Substitutions in a minibinder against a LysR family transcriptional regulator

The starting design is a 67-residue minibinder that lays its first helix and first strand against a LysR family transcriptional regulator from Rhodobacterales, or possibly one domain of it. All structures here are modelled, and every statement about binding is a prediction, not a measurement.

Target sequence: MQLDWDDIRIFLEVERTGRMNHAAKRMGVSHTTVARRLRQMEERAGCHLFEPTDAGLVLTGAGRAILQTAQDMEGAAGMLSDTLDRHNSAMSGRVRIGAPDGFGNAVLSQFLPQLPLQEPGFEIELVPVPSRHKLWRRDVDIAISLERPETGRLVMRKLIDYDLRLYASPALIDRLGLPDSRDALSHYPFVGYIDELLYTSELDFNHLLLAEPKVVYKATTVKAQMDAVLQGAGLGVLPCFMARGQDLVAVLPDDIGFSRTYWLLFPEDYKQISRIRRVSDFIYERTHAMADVFRFAPQDRQK

Starting binder sequence: GEEEVLDRLRRRVLALLDPLSEDNTFFAVSLSYDPDTGTATAIIYRLTPDGEPDESSENIIRVTESN

Computed backbone of the complex, before any changes:
Amino acid sequence: MQLDWDDIRIFLEVERTGRMNHAAKRMGVSHTTVARRLRQMEERAGCHLFEPTDAGLVLTGAGRAILQTAQDMEGAAGMLSDTLDRHNSAMSGRVRIGAPDGFGNAVLSQFLPQLPLQEPGFEIELVPVPSRHKLWRRDVDIAISLERPETGRLVMRKLIDYDLRLYASPALIDRLGLPDSRDALSHYPFVGYIDELLYTSELDFNHLLLAEPKVVYKATTVKAQMDAVLQGAGLGVLPCFMARGQDLVAVLPDDIGFSRTYWLLFPEDYKQISRIRRVSDFIYERTHAMADVFRFAPQDRQK
Amino acid sequence: GEEEVLDRLRRRVLALLDPLSEDNTFFAVSLSYDPDTGTATAIIYRLTPDGEPDESSENIIRVTESN
């Protein structure tokens, strides 16, 4: 049996995307080419590596058996490219970062564009969305994650802890008063996530406060929730780094508070790839240069 | 089920890593689930600054969860 690197590339792209046409697009070839090459690979292997399901193509037992080795080969190829880039004094290439919407938009977007400005040759892709980022599917190269590591082999680095508080606008306070106890919260409207679209239970704060919160406005992004809280639609749990400088009042900030952790992750086979390490370090350094905005501070208690 | 066991393991992993995190500390983490035993396993070790595993026994943490 003879498998070549082109066979492995096709296998990984089909596994990564779950569909032959998506794999073809990512590889810059026709759907017919992907289908033919995959069929030829399975013929050489003497077994099927994929099977169709309602959700797309999934690995067979044989496909799962070779997955880690195929990923290791991809990583080694990345290391070869990185070694040649260091030899040519270029630290360059495309890096895609997946992040939660709040952190991605409010923090990462403020400094990530500086990297290609300072170091030409980088192409940075920020994906700041309220969804899980699949490292095993290679949807992103680096993921910023709240606390849901994938199965498989990952490199993990603690990025930063951040505080959250319950907030009200002056408009809501003028209308309903400032809540003076946890028991009073049952009389207030809330802003929150859409339950069936919530991608992690780590963000289900309203149910940590009340058994049956009255959620009157729901959005998939924390920015949209913050905008609703600012208009007085209800109380909302918001990261302190987003609420800072906004016309918001922390509700019972000594009694009600949360802390969460952002983790930086990438596949273990990328651990030696220079551009991945550079972007990881850049994110870490710039996030920690802003460390004070991630904590609830005395000036945030007033309003 | 499998997702419940994995969720418990994930929480324990992050709880163990948090106090071990220092400036510029990387961990290699291998998470797996064995459906035959209903057991989820994490193997964790520090990476050196060069990106190599520090595989001495005192730097390897093994964590399991079962149904």
């Amino acid at each position: 049996m003879q498998l070549d690197w082109d066979d492995i590339r096709i296998f990984l792209e089909v596994e990564r995307t779950g569909r032959m046409n998506h794999a073809a697009k990512r590889m810059g070839v026709s759907h017919t080419t992907v289908a033919r090459r995959l069929r030829q690979m399975e013929e050489r292997a003497g077994c099927h590596l994929f099977e169709p399901t309602d959700a797309g193509l999934v690995l067979t037992g044989a496909g799962r058996a070779i997955l880690q080795t195929a990923q290791d080969m991809e990583g080694a190829a990345g290391m070869l490219s990185d070694t040649l880039d260091r030899h040519n004094s270029a630290m360059s290439g495309r890096v895609r970062i997946g992040a939660p919407d709040g952190f991605g938009n409010a923090v990462l977007s403020q400094f990530l564009p500086q990297l290609p400005l300072q170091e030409p040759g980088f192409e940075i892709e920020l994906v700041p969305v309220p969804s899980r980022h699949k490292l095993w599917r290679r949807d992103v190269d680096i993921a910023i994650s709240l606390e849901r590591p994938e199965t498989g082999r990952l490199v993990m680095r603690k990025l930063i802890d951040y505080d959250l508080r319950l907030y009200a606008s002056p408009a809501l306070i003028d209308r309903l008063g400032l809540p003076d106890s946890r028991d009073a919260l049952s009389h207030y409207p809330f802003v929150g996530y859409i339950d069936e679209l919530l991608y992690t239970s780590e963000l289900d704060f309203n149910h940590l406060l009340l058994a049956e919160p009255k959620v009157v406005y729901k959005a998939t992004t924390v920015k949209a929730q913050m905008d609703a809280v600012l208009q007085g639609a209800g109380l909302g749990v918001l990261p302190c780094f987003m609420a800072r400088g906004q016309d918001l009042v922390a509700v019972l900030p000594d009694d009600i508070g949360f802390s969460r952790t952002y983790w930086l992750l990438f596949p273990e086979d990328y651990k030696q790839i220079s551009r991945i390490r550079r972007v990881s370090d850049f994110i870490y350094e710039r996030t920690h240069a802003m460390a004070d905005v991630f904590r609830f501070a005395p000036q945030d208690r007033q309003k | 089920g499998e997702e419940e066991v994995l969720d418990r393991l994930r929480r324990r992993v992050l709880a163990l890593l948090d106090p071990l995190s220092e400036d510029n500390t990387f961990f290699a983490v291998s998470l797996s689930y064995d459906p035959d035993t209903g057991t989820a396993t994490a193997i964790i070790y520090r990476l050196t600054p060069d990106g190599e595993p520090d595989e001495s026994s005192e730097n390897i943490i093994r964590v399991t969860e079962s149904n």

The binder's first strand pairs with the target, with Phe27, Val29 and Leu31 making backbone hydrogen bonds to target Met156, Leu154 and Gly152, respectively. The helix rests Leu14 and Leu17 on target Trp263, while its Asp7 and Asp18 form salt bridges with target Arg148 and Lys158. Each trial starts from the best design so far, initially this one.

The first trial puts glutamate in place of Asn24, which hydrogen-bonds to target Arg157, and glutamine in place of Gly51, which grazes target Lys271, Gln272 and Arg277. This binder is predicted to engage the target less tightly than the starting design does. Gln51 gains contacts with those residues, but Glu24 gives up Arg157 and rests on target Tyr284. The lost bond may matter, although the two effects cannot be separated.

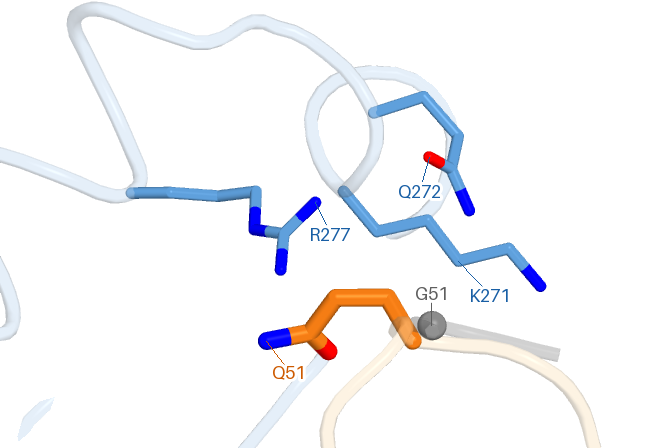
Glutamine in place of Gly51 beside target Lys271, Gln272 and Arg277, with the old residue gray, the new one orange and the target's residues blue. In every panel, a dashed line is a polar contact in that particular model; a bond that most other predictions lack is treated as absent in the text.

The second trial puts glutamate in place of Ser30, a strand residue that only brushes target Gly152 and Arg153. The modelled hold on the target is essentially unchanged. Glu30 lies against Arg153 without forming a salt bridge, which may be why the complementary charge adds little.

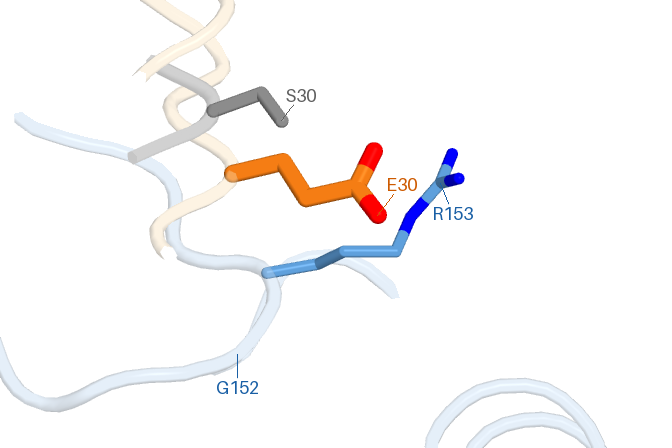
Glutamate in place of Ser30, with target Gly152 and Arg153.

The third trial puts valine in place of Leu17, which contacts target Met156 and Trp263, and proline in place of Val29, which pairs with target Leu154 and touches Met156. With these in the sequence, affinity is expected to be far lower. No reliable bound structure emerges. Proline lacks the amide hydrogen used in strand pairing, and valine is shorter than leucine and less suited to a helix, so either could be responsible.

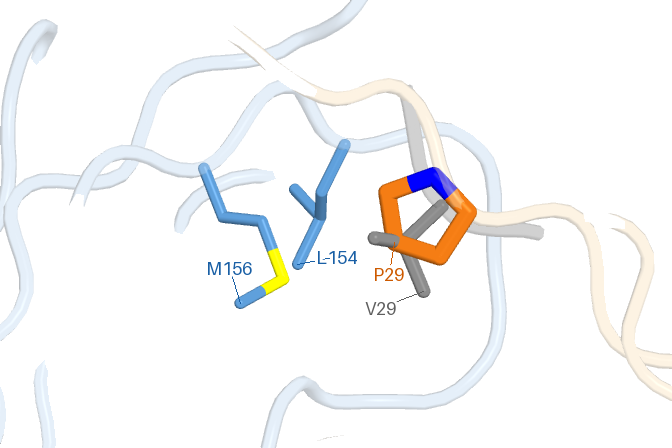
Proline in place of Val29, with target Leu154 and Met156.

The fourth trial puts isoleucine in place of Leu6, which rests on target Thr151, and alanine in place of Leu47, which rests on target Val155. The pair is likely a large setback for binding. The binder cannot be placed with confidence. Alanine may leave Val155 poorly covered, and the branched isoleucine may disturb the helix.

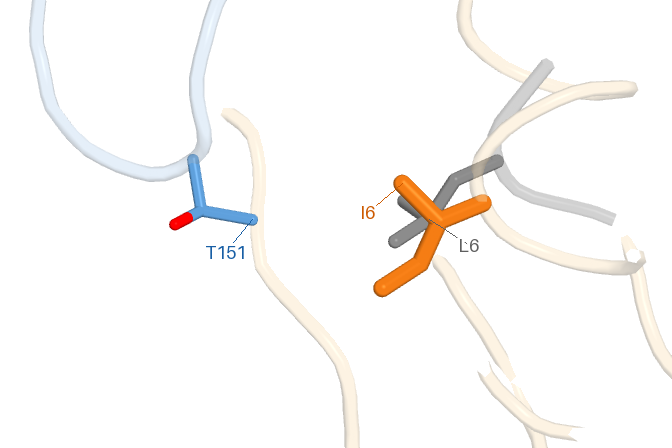
Isoleucine in place of Leu6, with target Thr151.

The fifth trial puts aspartate in place of both Leu14, which lies against target Glu147 and Trp263, and Gly51, at the edge of target Lys271, Gln272 and Arg277. These substitutions leave the predicted hold much looser. The model settles on no dependable arrangement. Burying a carboxylate against a tryptophan and near a glutamate is a plausible cause, though Asp51 may contribute.

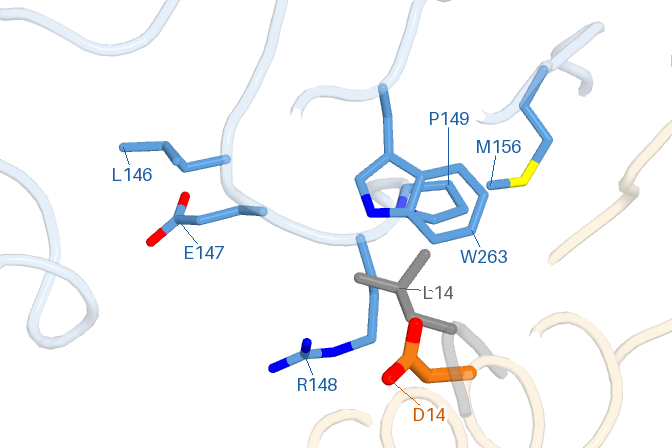
Aspartate in place of Leu14, with target residues including Glu147, Arg148 and Trp263.

The sixth trial puts asparagine in place of Asp23, which has no steady target contact, and arginine in place of Glu52, which hydrogen-bonds to target Gln272. Predicted binding is judged about equivalent to that of the best design so far. Asn23 just reaches target Tyr284 and Arg52 only skims Gln272, suggesting that neither loop position depends on its negative charge.

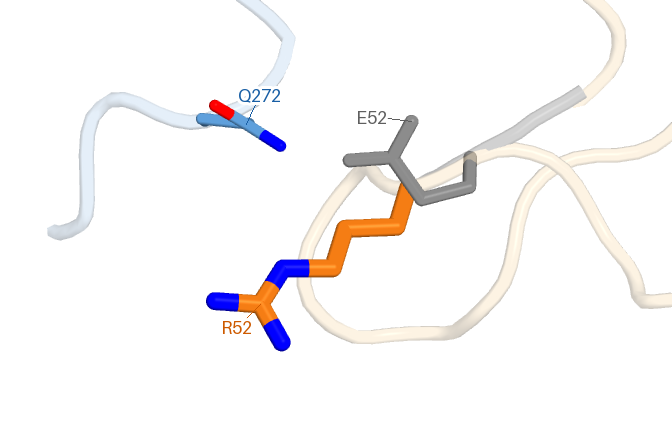
Arginine in place of Glu52, with target Gln272.

The seventh trial puts asparagine in place of Glu52 alone, changing the partner of target Gln272. This binder is predicted to engage the target about as tightly as the best design so far. Asn52 keeps the hydrogen bond, which a neutral amide can evidently also supply.

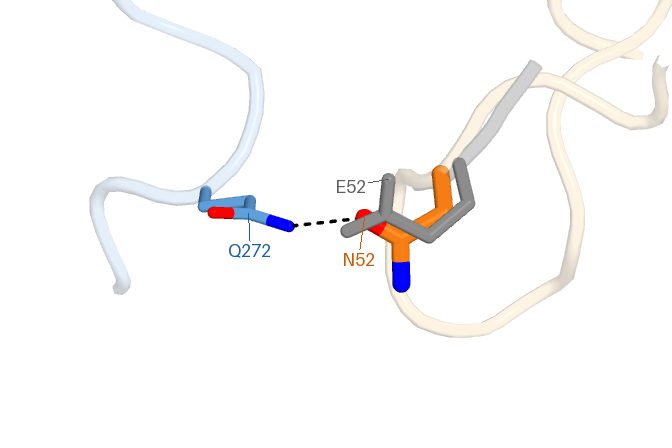
Asparagine in place of Glu52, with target Gln272.

The eighth trial puts histidine in place of Asp18, which forms a salt bridge with target Lys158 but sits close to the like charge of target Asp161. The computed hold is little changed. His18 hydrogen-bonds to both and to target Thr261, and touches target Trp263. These contacts and the relief of repulsion may simply offset the lost salt bridge.

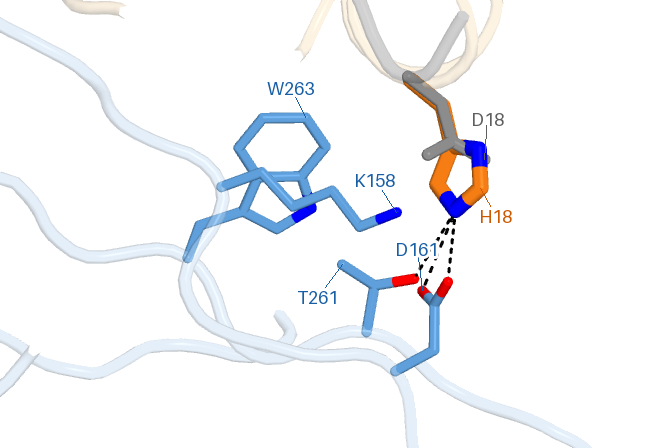
Histidine in place of Asp18, with target Lys158, Asp161, Thr261 and Trp263.

The ninth trial puts methionine in place of Gly51, which makes only glancing contact with target Lys271, Gln272 and Arg277. Affinity is now expected to be higher, and Met51 is carried forward. It lies against Lys271 and Arg277 and makes a backbone hydrogen bond to Lys271, while the bond from Glu52 to Gln272 drops out. A flexible nonpolar side chain probably suits the hydrocarbon stems of these basic residues. Glutamine reached them too, but it is more polar and came with a second substitution.

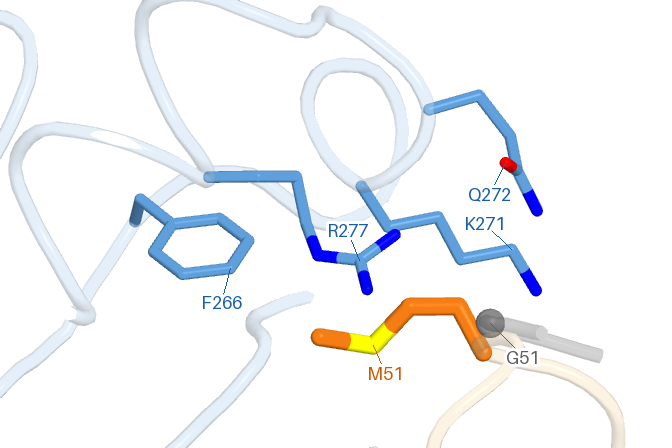
Methionine in place of Gly51, with target Phe266, Lys271, Gln272 and Arg277.

The tenth trial puts isoleucine in place of Leu31, which touches target Pro149 and Thr151 and pairs with the backbone of target Gly152. This is likely an improvement in binding, and Ile31 is kept. The contacts stay the same and do not explain the gain, though isoleucine's preference for strands may steady the pairing.

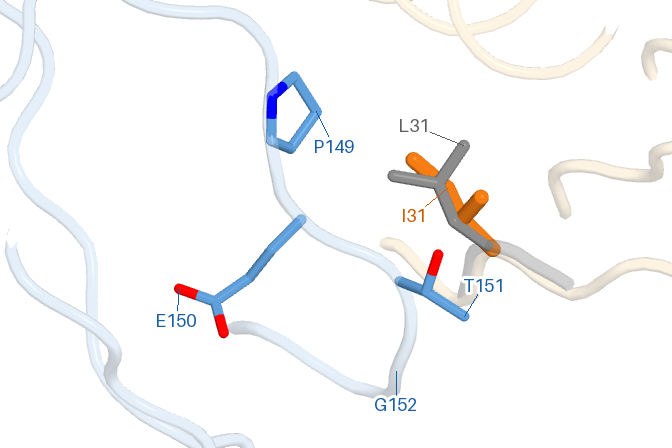
Isoleucine in place of Leu31, with the target loop from Pro149 to Gly152.

The eleventh trial puts phenylalanine in place of Leu17, against target Met156 and Trp263, and leucine in place of Glu52, an intermittent hydrogen-bond partner of target Gln272. The pair leaves the modelled hold far looser than that of the best design so far. Phe17 touches the same residues as before, while Leu52 makes no steady contact. Since position 52 has tolerated other changes, a poorly fitting ring at 17 is the likelier cause, but this is not isolated.

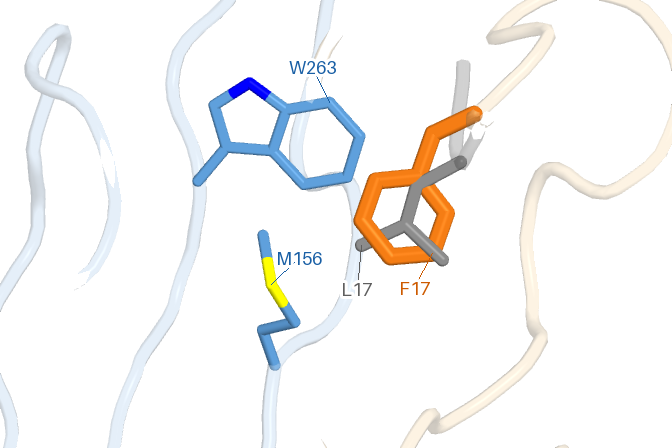
Phenylalanine in place of Leu17, with target Met156 and Trp263.

The twelfth trial puts glutamate in place of Phe26, which lies on target Val155, Arg157 and Phe266. Binding is predicted to be roughly equivalent. Glu26 loses Phe266 but still touches Val155 and forms salt bridges with Arg157 and target Arg277, and the binder's Met51 now reaches Val155. Charge pairing appears to make up for the missing ring.

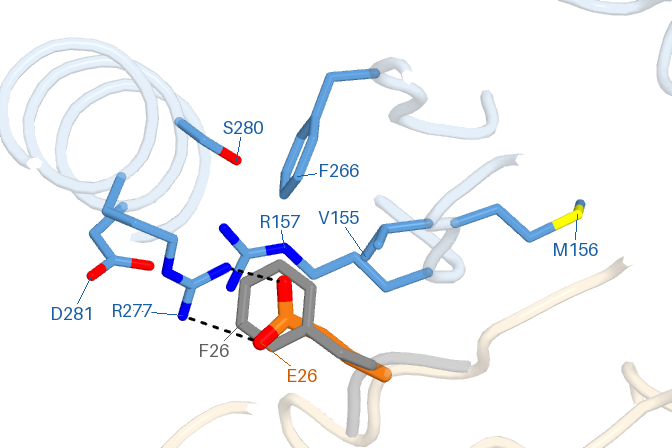
Glutamate in place of Phe26, with target residues including Val155, Arg157, Phe266 and Arg277.

The thirteenth trial puts lysine in place of Pro53 and alanine in place of Glu65, two loop residues without steady target contacts. This binder is predicted to engage the target more tightly than the best design so far, and both substitutions are retained. Lys53 forms a salt bridge with target Glu268, which loses a hydrogen bond to the binder's Tyr45. Ala65 makes no lasting contact, so the bridge is the more obvious explanation, although neither change is tested alone.

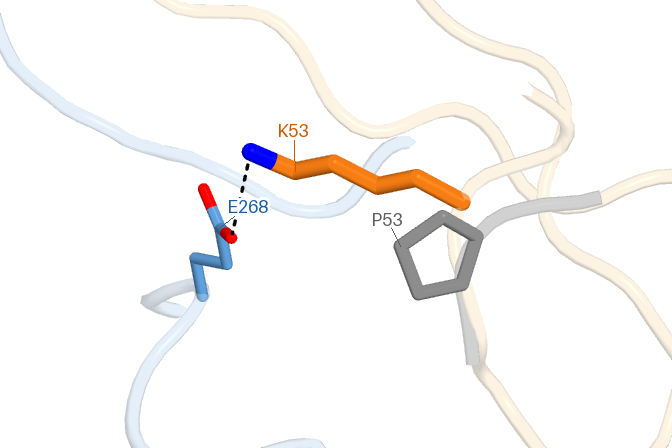
Lysine in place of Pro53, with target Glu268.

The fourteenth trial puts glutamine in place of Phe26, still on target Val155, Arg157 and Phe266, and arginine in place of Glu58, which has no steady target contact. The computed hold is stronger, and both are carried forward. Gln26 touches Val155 and hydrogen-bonds to Arg157, Met51 again reaches Val155, and Arg58 stays clear of the target. Glutamine may offer a polar partner at less cost than partly burying glutamate, but Arg58 could also help indirectly.

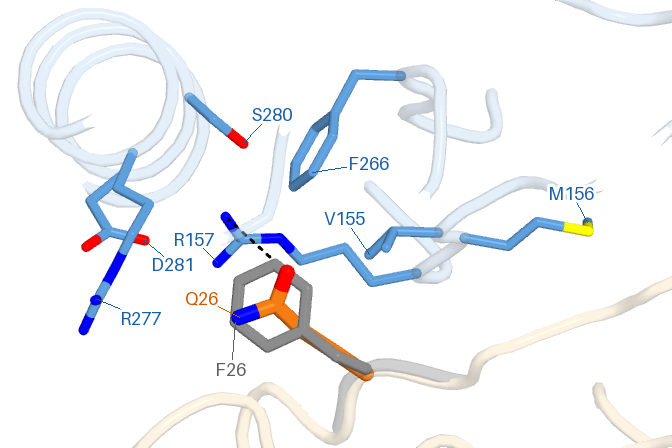
Glutamine in place of Phe26, with target residues including Val155, Arg157, Phe266 and Arg277.

The fifteenth trial puts asparagine in place of Arg10, which lies on target Arg148 and Pro149 and hydrogen-bonds to target Thr151 and the Pro149 backbone. It also puts serine in place of Asn24, which hydrogen-bonds to target Arg157 and Tyr284. Affinity is expected to be about the same. Asn10 bonds to the Arg148 backbone instead, and Ser24 keeps the Arg157 bond, although Gln26 loses its own. The smaller polar residues seem to preserve enough of the network.

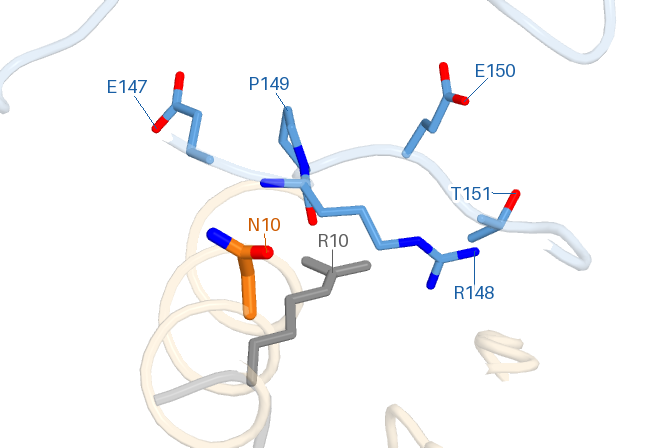
Asparagine in place of Arg10, with the target loop from Glu147 to Thr151.

The sixteenth trial puts methionine in place of Phe27, whose backbone pairs with target Met156. This is likely a setback for binding. The pairing persists, so the contacts offer no explanation; the ring may support the binder's own fold.

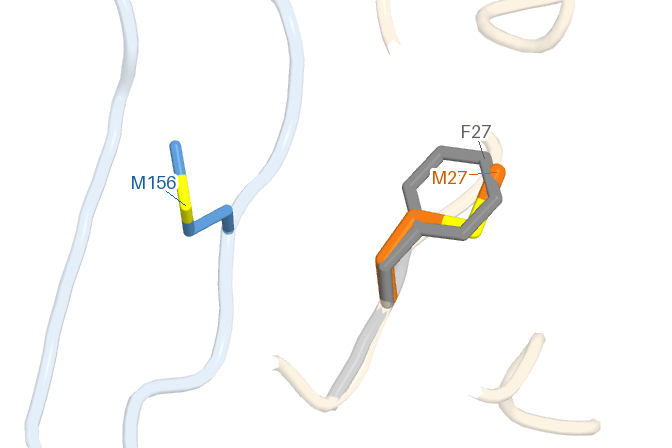
Methionine in place of Phe27, with target Met156.

The seventeenth trial puts histidine in place of Leu6, now only lightly touching target Thr151, and arginine in place of Val29, which pairs with target Leu154 and contacts target Met156. Together they leave the predicted hold much looser. His6 remains marginal. Arg29 keeps the pairing and reaches the backbone of target Gly152, but the binder's Arg10 loses its hydrogen bonds to target Pro149 and Thr151. A long, charged side chain probably crowds this nonpolar site, though His6 may share the cost.

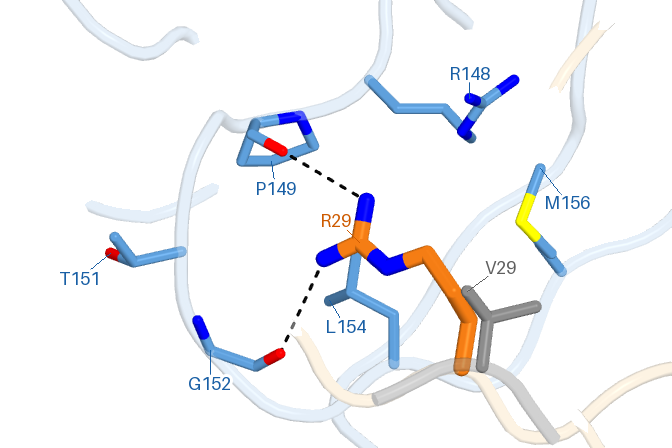
Arginine in place of Val29, with target residues including Pro149, Gly152, Leu154 and Met156.

The best design overall comes from the fourteenth trial and carries Gln26, Ile31, Met51, Lys53, Arg58 and Ala65. It is predicted to bind far better than the starting design, with a confidently modelled interface.

Final binder sequence: GEEEVLDRLRRRVLALLDPLSEDNTQFAVSISYDPDTGTATAIIYRLTPDMEKDESSRNIIRVTASN

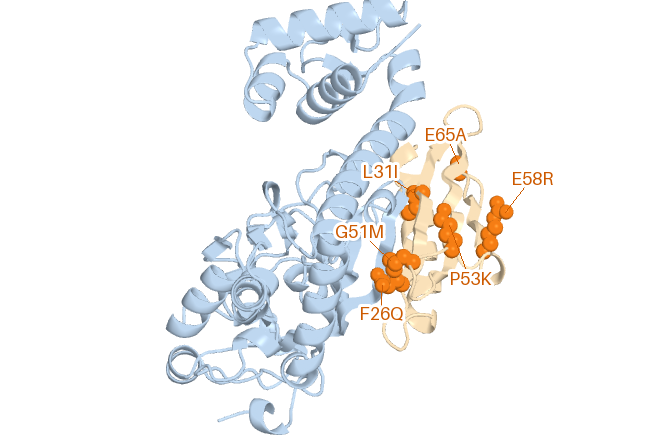
The final complex, with the target pale blue, the binder pale orange and the side chains that differ from the start as orange spheres.

Against this target, the predictions favor a binder strand that pairs with target Gly152, Leu154 and Met156, carrying phenylalanine at 27, valine at 29 and isoleucine at 31. They favor leucines at binder positions 14, 17 and 47 to cover target Trp263, Met156 and Val155. Around this core, they favor methionine at 51 against target Lys271 and Arg277 and, on evidence from paired substitutions, lysine at 53 for target Glu268 and glutamine at 26 for target Arg157. A hydrogen bond from position 24 to Arg157 appears worth keeping, while binder positions 10, 18, 23, 30 and 52 accept other polar residues.

The predictions disfavor methionine at binder position 27. They also argue against proline or arginine at 29, aspartate at 14, a smaller or bulkier residue at 17 and alanine at 47, with the caution that each of these appears only alongside another substitution.